# Nanobody recognition of a STAS/SEC14 domain-containing protein

The target is a STAS/SEC14 domain-containing protein from Sphingomonadaceae.

Target sequence: MPDCHYALTFRPDLRLMDVAWHRHFTVNDVAAYARACWTEFDRHGFYPGYLLRMDMSRSAIQPQNALAMFRTHFAGFPQARRIAIVTASALARLQVQREMTQSYLQIFDRADTAFAWLTQDVAAVA

Starting nanobody, numbered sequentially along the chain: QVQLVESGGGLVQAGGSLRLSCAASGFTFSSRSMWWYRQAPGKEREWVAAIRRNGGDTWYADSVKGRFTISRDNAKNTVYLQMNSLKPEDTAVYYCNVFLPDPDGIFGPYWGQGTQVTVSA

Co-folded model of the target and the binder:
């Protein structure tokens, strides 16, 4: 759905879950987004140790009730090997840093540098 | 009501083998991928293996590749973990897992109670 609050793409060739956020989320938006993530993760044969890009460069910071719902809906979601967040906003950076404390997470100003960092040592997977 | 019941754990010497089972009920077993995790004392729960709903694809953590084999029997609603060439580092509580929607459609993990595997040197 190109008109929704996010775009979600799975690249099995790279083991990449590629996400872009387009707007802030309501509670119902988070529920729909989470359902898509869980369902498509399984459908595409993903498992822990995948790569995650979250491009938040076009979205506003998220309201506190949405953040609470993200925490609830993604509790126990399979763990990525690397997470690249894309945002140039200082406020969005602070929000990410407060909400996501994984040691394998980095924040980038640009999507292309994030992609390069995520895939720096990816070989073709057979 | 979703239930996952692991069995088959025990004490084994290094180099030995064990086969774990997980009996599942309360959901359409054949429509879901199934997963094994483990948790060693003082450590975070870690993923071990996964199997696609039809049994056609399997995946393993690097630490167990070549030694562990996940399988399933959809007629018996059971997933298995064959563990060969066991090492003391494999000592952990082993959990089977499935990701399912709750009644509100919210997906999350469901866990069994676990089965203890202890590998002595």
């Amino acid at each position: 759905m190109p008109d929704c609050h996010y775009a979600l793409t799975f690249r099995p060739d790279l083991r990449l879950m590629d996400v872009a956020w387009h707007r802030h989320f309501t509670v119902n938006d988070v529920a729909a987004y989470a359902r898509a993530c869980w369902t498509e993760f399984d459908r595409h044969g993903f498992y822990p140790g995948y790569l995650l890009r979250m491009d938040m460069s076009r979205s506003a910071i998220q309201p506190q009730n949405a953040l609470a719902m993200f925490r609830t809906h993604f509790a126990g979601f399979p763990q990525a090997r690397r997470i690249a967040i894309v945002t140039a906003s200082a406020l969005a950076r602070l929000q990410v840093q407060r909400e996501m404390t994984q040691s394998y997470l980095q924040i980038f100003d640009r999507a292309d540098t994030a992609f390069a960092w995520l895939t720096q040592d990816v070989a073709a997977v057979a | 009501q979703v239930q996952l019941v692991e069995s088959g754990g025990g004490l084994v010497q290094a180099g030995g083998s064990l086969r774990l089972s997980c009996a599942a009920s309360g959901f359409t077993f054949s429509s879901r991928s199934m997963w094994w995790y483990r948790q060693a004392p003082g450590k975070e729960r870690e993923w071990v293996a996964a199997i696609r709903r039809n049994g056609g694809d399997t995946w393993y953590a690097d630490s167990v590749k070549g030694r562990f084999t996940i399988s399933r029997d959809n007629a018996k609603n059971t997933v298995y973990l064959q563990m060969n060439s066991l090492k003391p580092e494999d000592t952990a509580v082993y959990y089977c897992n499935v990701f399912l929607p709750d009644p509100d459609g919210i997906f999350g993990p469901y866990w069994g109670q676990g089965t203890q595997v202890t590998v002595s040197a």

All structures and binding effects described here are computed predictions, not experimental measurements.

1. P101→E is predicted to be beneficial. The proline in the binder's CDR3 has no stable contact with the target, whereas glutamate forms a salt bridge with R35 on a target helix. This new charge pair probably accounts for the gain, and the mutant becomes the reference.

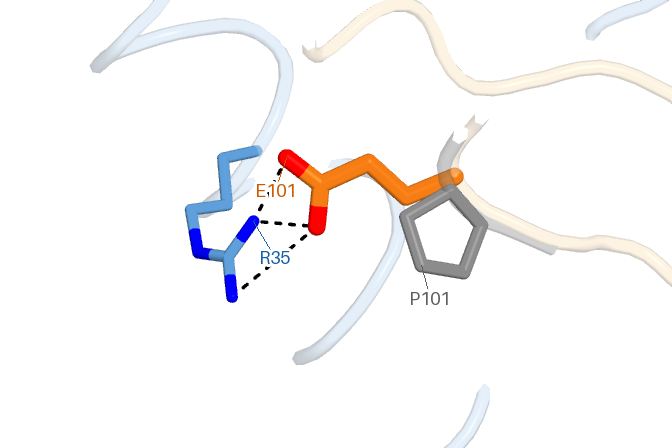
P101→E beside target R35, with the old side chain in gray, the new one in orange and target residues in blue. These views use one predicted model apiece and draw its polar contacts as dashes; a bond that most other predictions lack is treated as absent in the text.

2. S33→G underperforms the reference in silico. The CDR1 serine hydrogen-bonds to target D42, and glycine does so through its backbone. Binder W35 trades target Y47 for D42, while binder Y37 reaches target P48. These shifts apparently do not compensate for losing a hydroxyl beside the carboxylate, so serine stays.

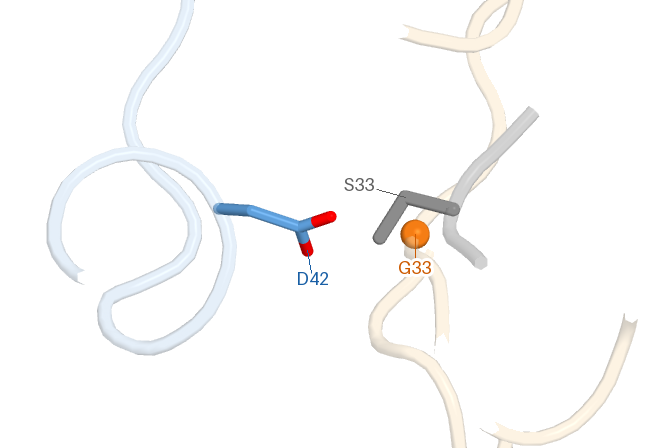
S33→G with target D42.

3. With G108→I, predicted affinity falls sharply. The CDR3 glycine only grazes target W38, and the mutant yields no reliable model of the complex. A branched side chain may lack room here, or the loop may need backbone angles that only glycine adopts easily.

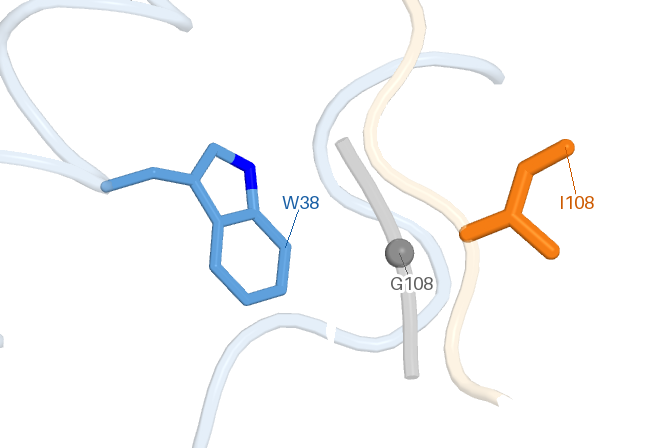
G108→I with target W38.

4. S33→V + F99→L is predicted to be strongly deleterious. In the reference, binder S33 hydrogen-bonds to target D42, and F99 in CDR3 rests against target W38 and P78. Valine has no hydroxyl to offer the aspartate, and leucine changes the shape presented to the tryptophan. No dependable binding geometry emerges, and the two effects cannot be separated.

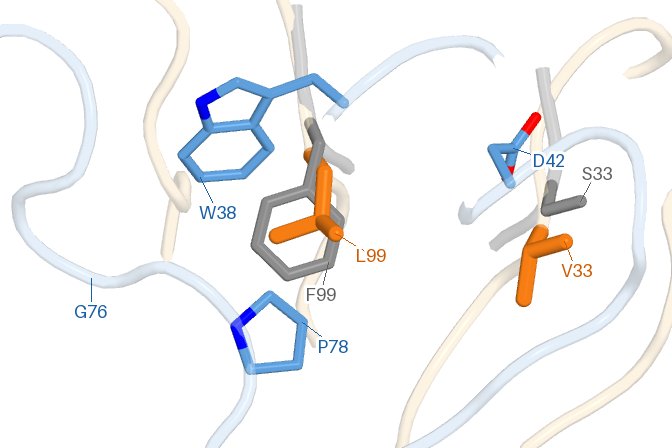
F99→L + S33→V with target W38, D42, G76 and P78.

5. P109→I lowers predicted affinity. The CDR3 proline lies against G76 in a target loop, whereas isoleucine touches target W38 instead. The new hydrophobic contact seems a poor exchange for the close approach to the glycine, and proline is kept.

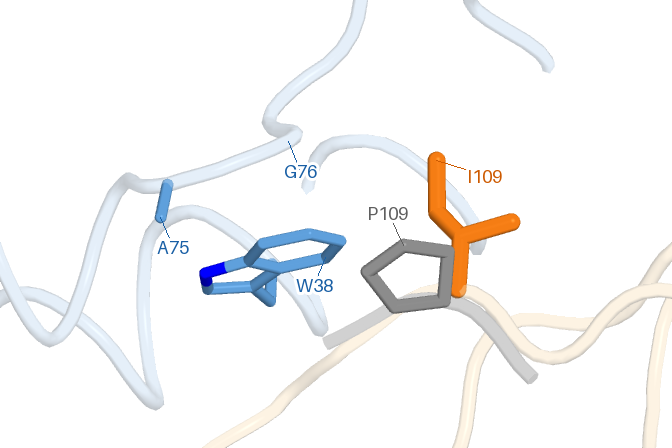
P109→I with target W38, A75 and G76.

6. F99→P + I106→L underperforms by a wide margin in silico. The original binder residues cover target W38 and P78 (F99) and T72 and H73 (I106), but the mutant cannot be placed on the target with confidence. Proline removes a backbone NH and could distort the base of CDR3, although the change in branching at 106 may also contribute.

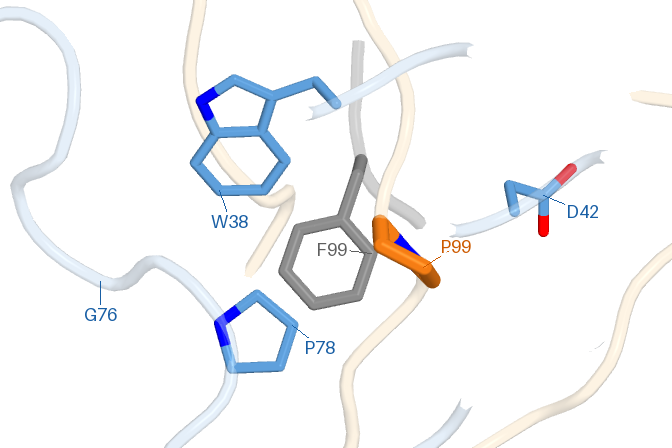
F99→P with target W38, D42, G76 and P78.

7. G108→N is predicted to be highly deleterious. The glycine's glancing contact with target W38 gives way to a complex too uncertain to interpret. Polar asparagine and hydrophobic isoleucine fare alike, which suggests that the position needs the small size or backbone freedom of glycine.

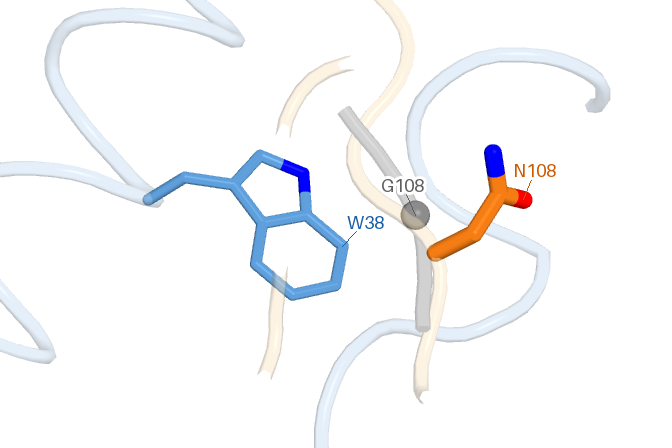
G108→N with target W38.

8. F99→N outperforms the reference in silico and replaces it. Asparagine keeps the contact with target W38 and gives up P78, while binder W35 gains a contact with target F41. The smaller residue may let the surfaces settle differently, though the contacts do not fully explain the gain. An aromatic ring at 99 appears dispensable, so its loss alone is unlikely to explain mutants 4 and 6.

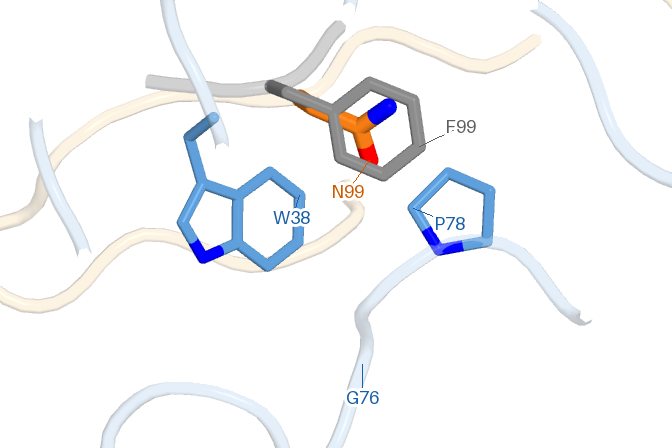
F99→N with target W38, G76 and P78.

9. W59→N is predicted to be neutral. The CDR2 tryptophan spans G45 and Y47 in a target loop. Asparagine still touches Y47 and adds a hydrogen bond to it, while binder R52 moves against G45. These gains plausibly offset the lost ring surface, and the reference is unchanged.

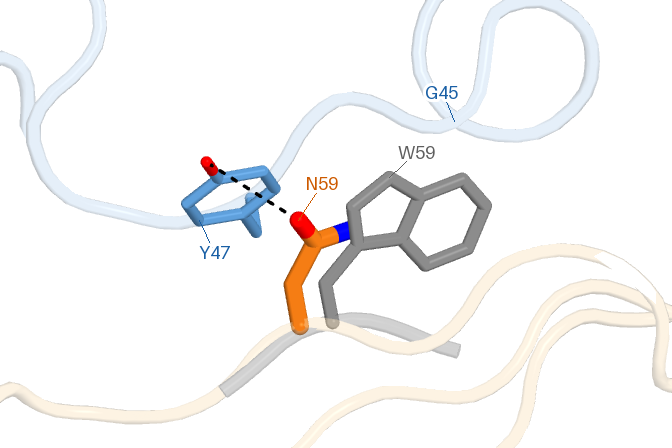
W59→N with target G45 and Y47.

10. For S33→T + W59→N, predicted affinity rises. Threonine preserves the hydrogen bond to target D42, and asparagine touches only target Y47. Binder R52, in CDR2, leaves the backbone of target R43, forms a salt bridge with D42, and lies against G45 with a hydrogen bond to its backbone. Binder W35 loses target F41. Since W59→N alone is neutral, threonine appears to tip the balance in this setting, perhaps by helping to position the arginine. Both mutations enter the reference.

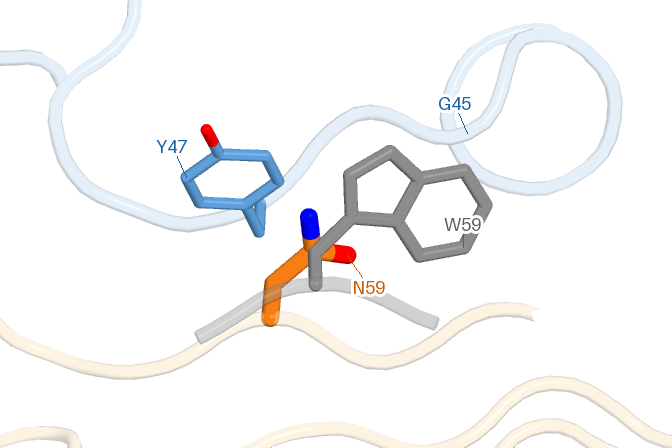
W59→N with target G45 and Y47.

11. N59→I underperforms in silico. Both residues contact target Y47, but with isoleucine, binder R52 loses a hydrogen bond that it makes in the reference to the backbone of target F46. The branched hydrocarbon may disturb the arginine's fit along this loop, so asparagine remains.

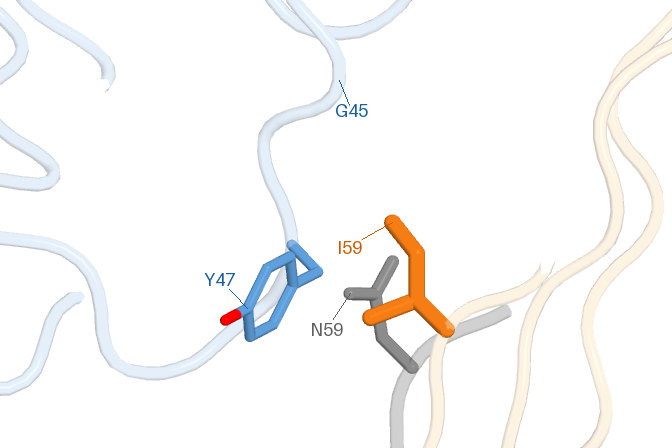
N59→I with target G45 and Y47.

12. P109→E is predicted to be deleterious. Glutamate only brushes target G76, where proline sits snugly, and binder F107 loses its contact with target T39. The carboxylate gains no salt bridge in return. As with isoleucine, the poorer result accompanies a weakened contact with G76.

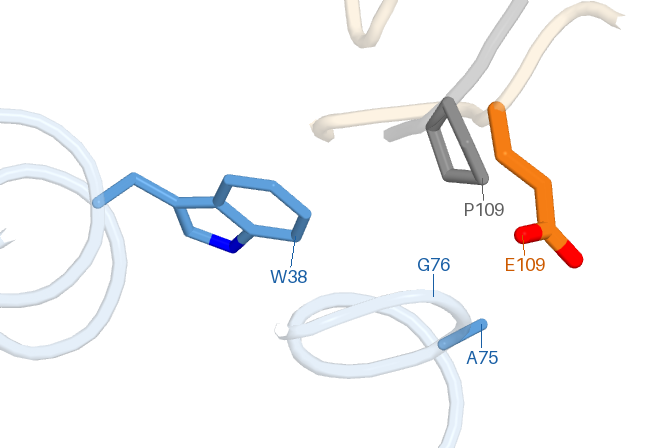
P109→E with target W38, A75 and G76.

13. P109→K leaves predicted affinity essentially unchanged, and proline stays in the reference. Lysine maintains the contact with target G76, possibly through its aliphatic stem. Binder F107 again loses target T39, so that loss is unlikely to explain the glutamate result. Across the variants at 109, contact with G76 tracks the outcome better than the presence of a ring.

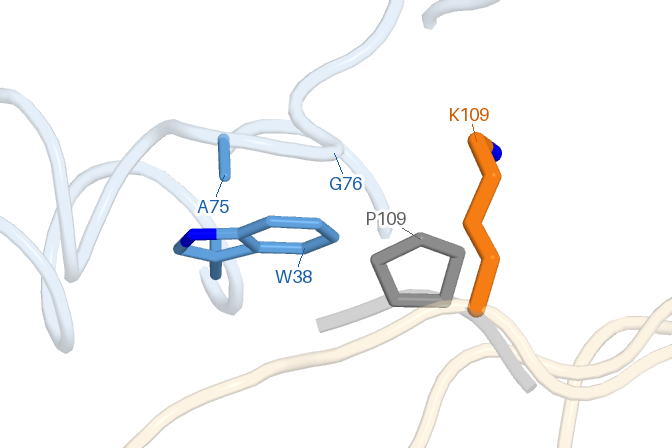
P109→K with target W38, A75 and G76.

14. F107→M is neutral in silico and is not carried forward. The CDR3 phenylalanine covers R35, W38 and T39 on a target helix, while methionine retains only W38. Nonpolar contact with the tryptophan may therefore be the most useful part of this residue's contribution.

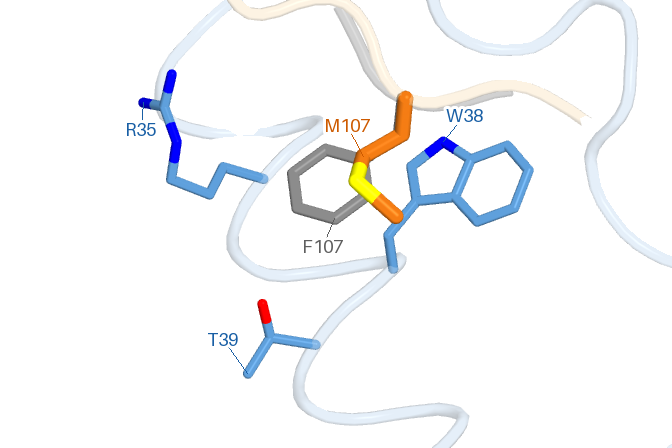
F107→M with target R35, W38 and T39.

15. With R52→K + I106→S, predicted affinity falls steeply. Lysine scarcely reaches target D42 and G45, losing the arginine's salt bridge and its hydrogen bonds to the G45 and F46 backbone. Serine keeps target H73 but not T72, and binder F107 loses target T39. A guanidinium group can engage several acceptors across a span that lysine's amine cannot, but the loss of hydrophobic bulk at 106 may matter too.

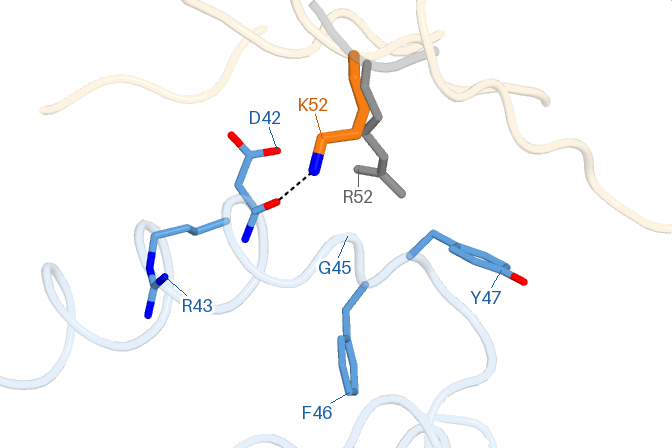
R52→K with target D42, R43, G45, F46 and Y47.

16. N59→W + F107→Y is predicted to be deleterious. Tryptophan again spans target G45 and Y47, while binder R52 returns to the backbone of target R43 and loses both the D42 salt bridge and its hold on G45. Tyrosine keeps target W38 and T39 but loses R35. The large ring at 59 may crowd the arginine away from G45, consistent with mutants 9 and 10, though a cost from tyrosine cannot be excluded.

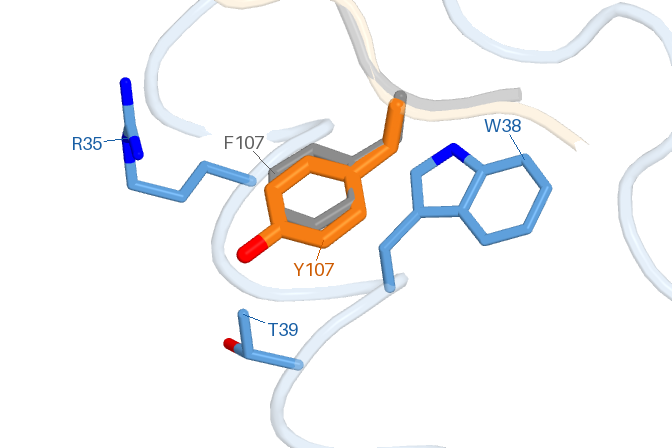
F107→Y with target R35, W38 and T39.

The best design overall is mutant 10, which carries S33→T + W59→N + F99→N + P101→E. It far outperforms the starting nanobody in silico, and its interface is modelled with confidence.

Final sequence: QVQLVESGGGLVQAGGSLRLSCAASGFTFSSRTMWWYRQAPGKEREWVAAIRRNGGDTNYADSVKGRFTISRDNAKNTVYLQMNSLKPEDTAVYYCNVNLEDPDGIFGPYWGQGTQVTVSA

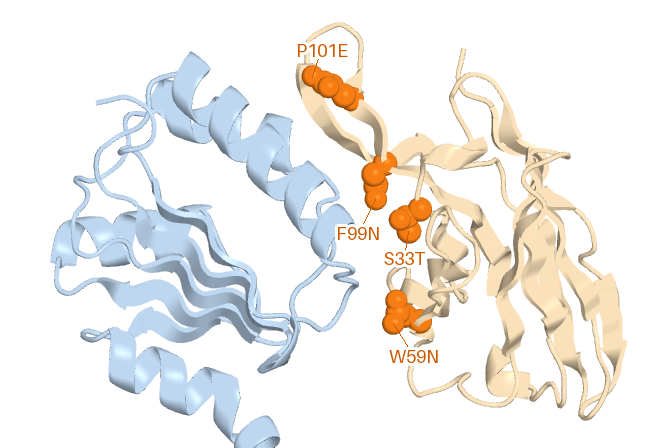
The final complex, with the target in pale blue, the binder in pale orange and the side chains that differ from the start as orange spheres.

On this target, the predictions favor charged and hydrogen-bonding partners for R35 and D42, flanked by nonpolar contacts. Binder E101 pairs with target R35. Target D42 is best served by a small hydroxyl-bearing residue at 33, here threonine, together with arginine at 52, which also engages the backbone of target G45 and F46. Asparagine at 59 touches target Y47 and appears to leave room for that arginine. Binder W35 and framework W47 cover target Y47 and P48, although neither is tested by mutation.

In CDR3, the models favor asparagine over phenylalanine at 99 and accept phenylalanine or methionine at 107, with both positions facing target W38. Binder I106 covers target T72 and H73, and position 109 needs to stay against target G76, as proline and lysine do.

The predictions argue against replacing binder G108, and against glycine at 33, isoleucine at 59, and isoleucine or glutamate at 109. Valine at 33, leucine or proline at 99, lysine at 52, leucine or serine at 106 and tyrosine at 107 also warrant caution, although each appears only in a disfavored pair of mutations.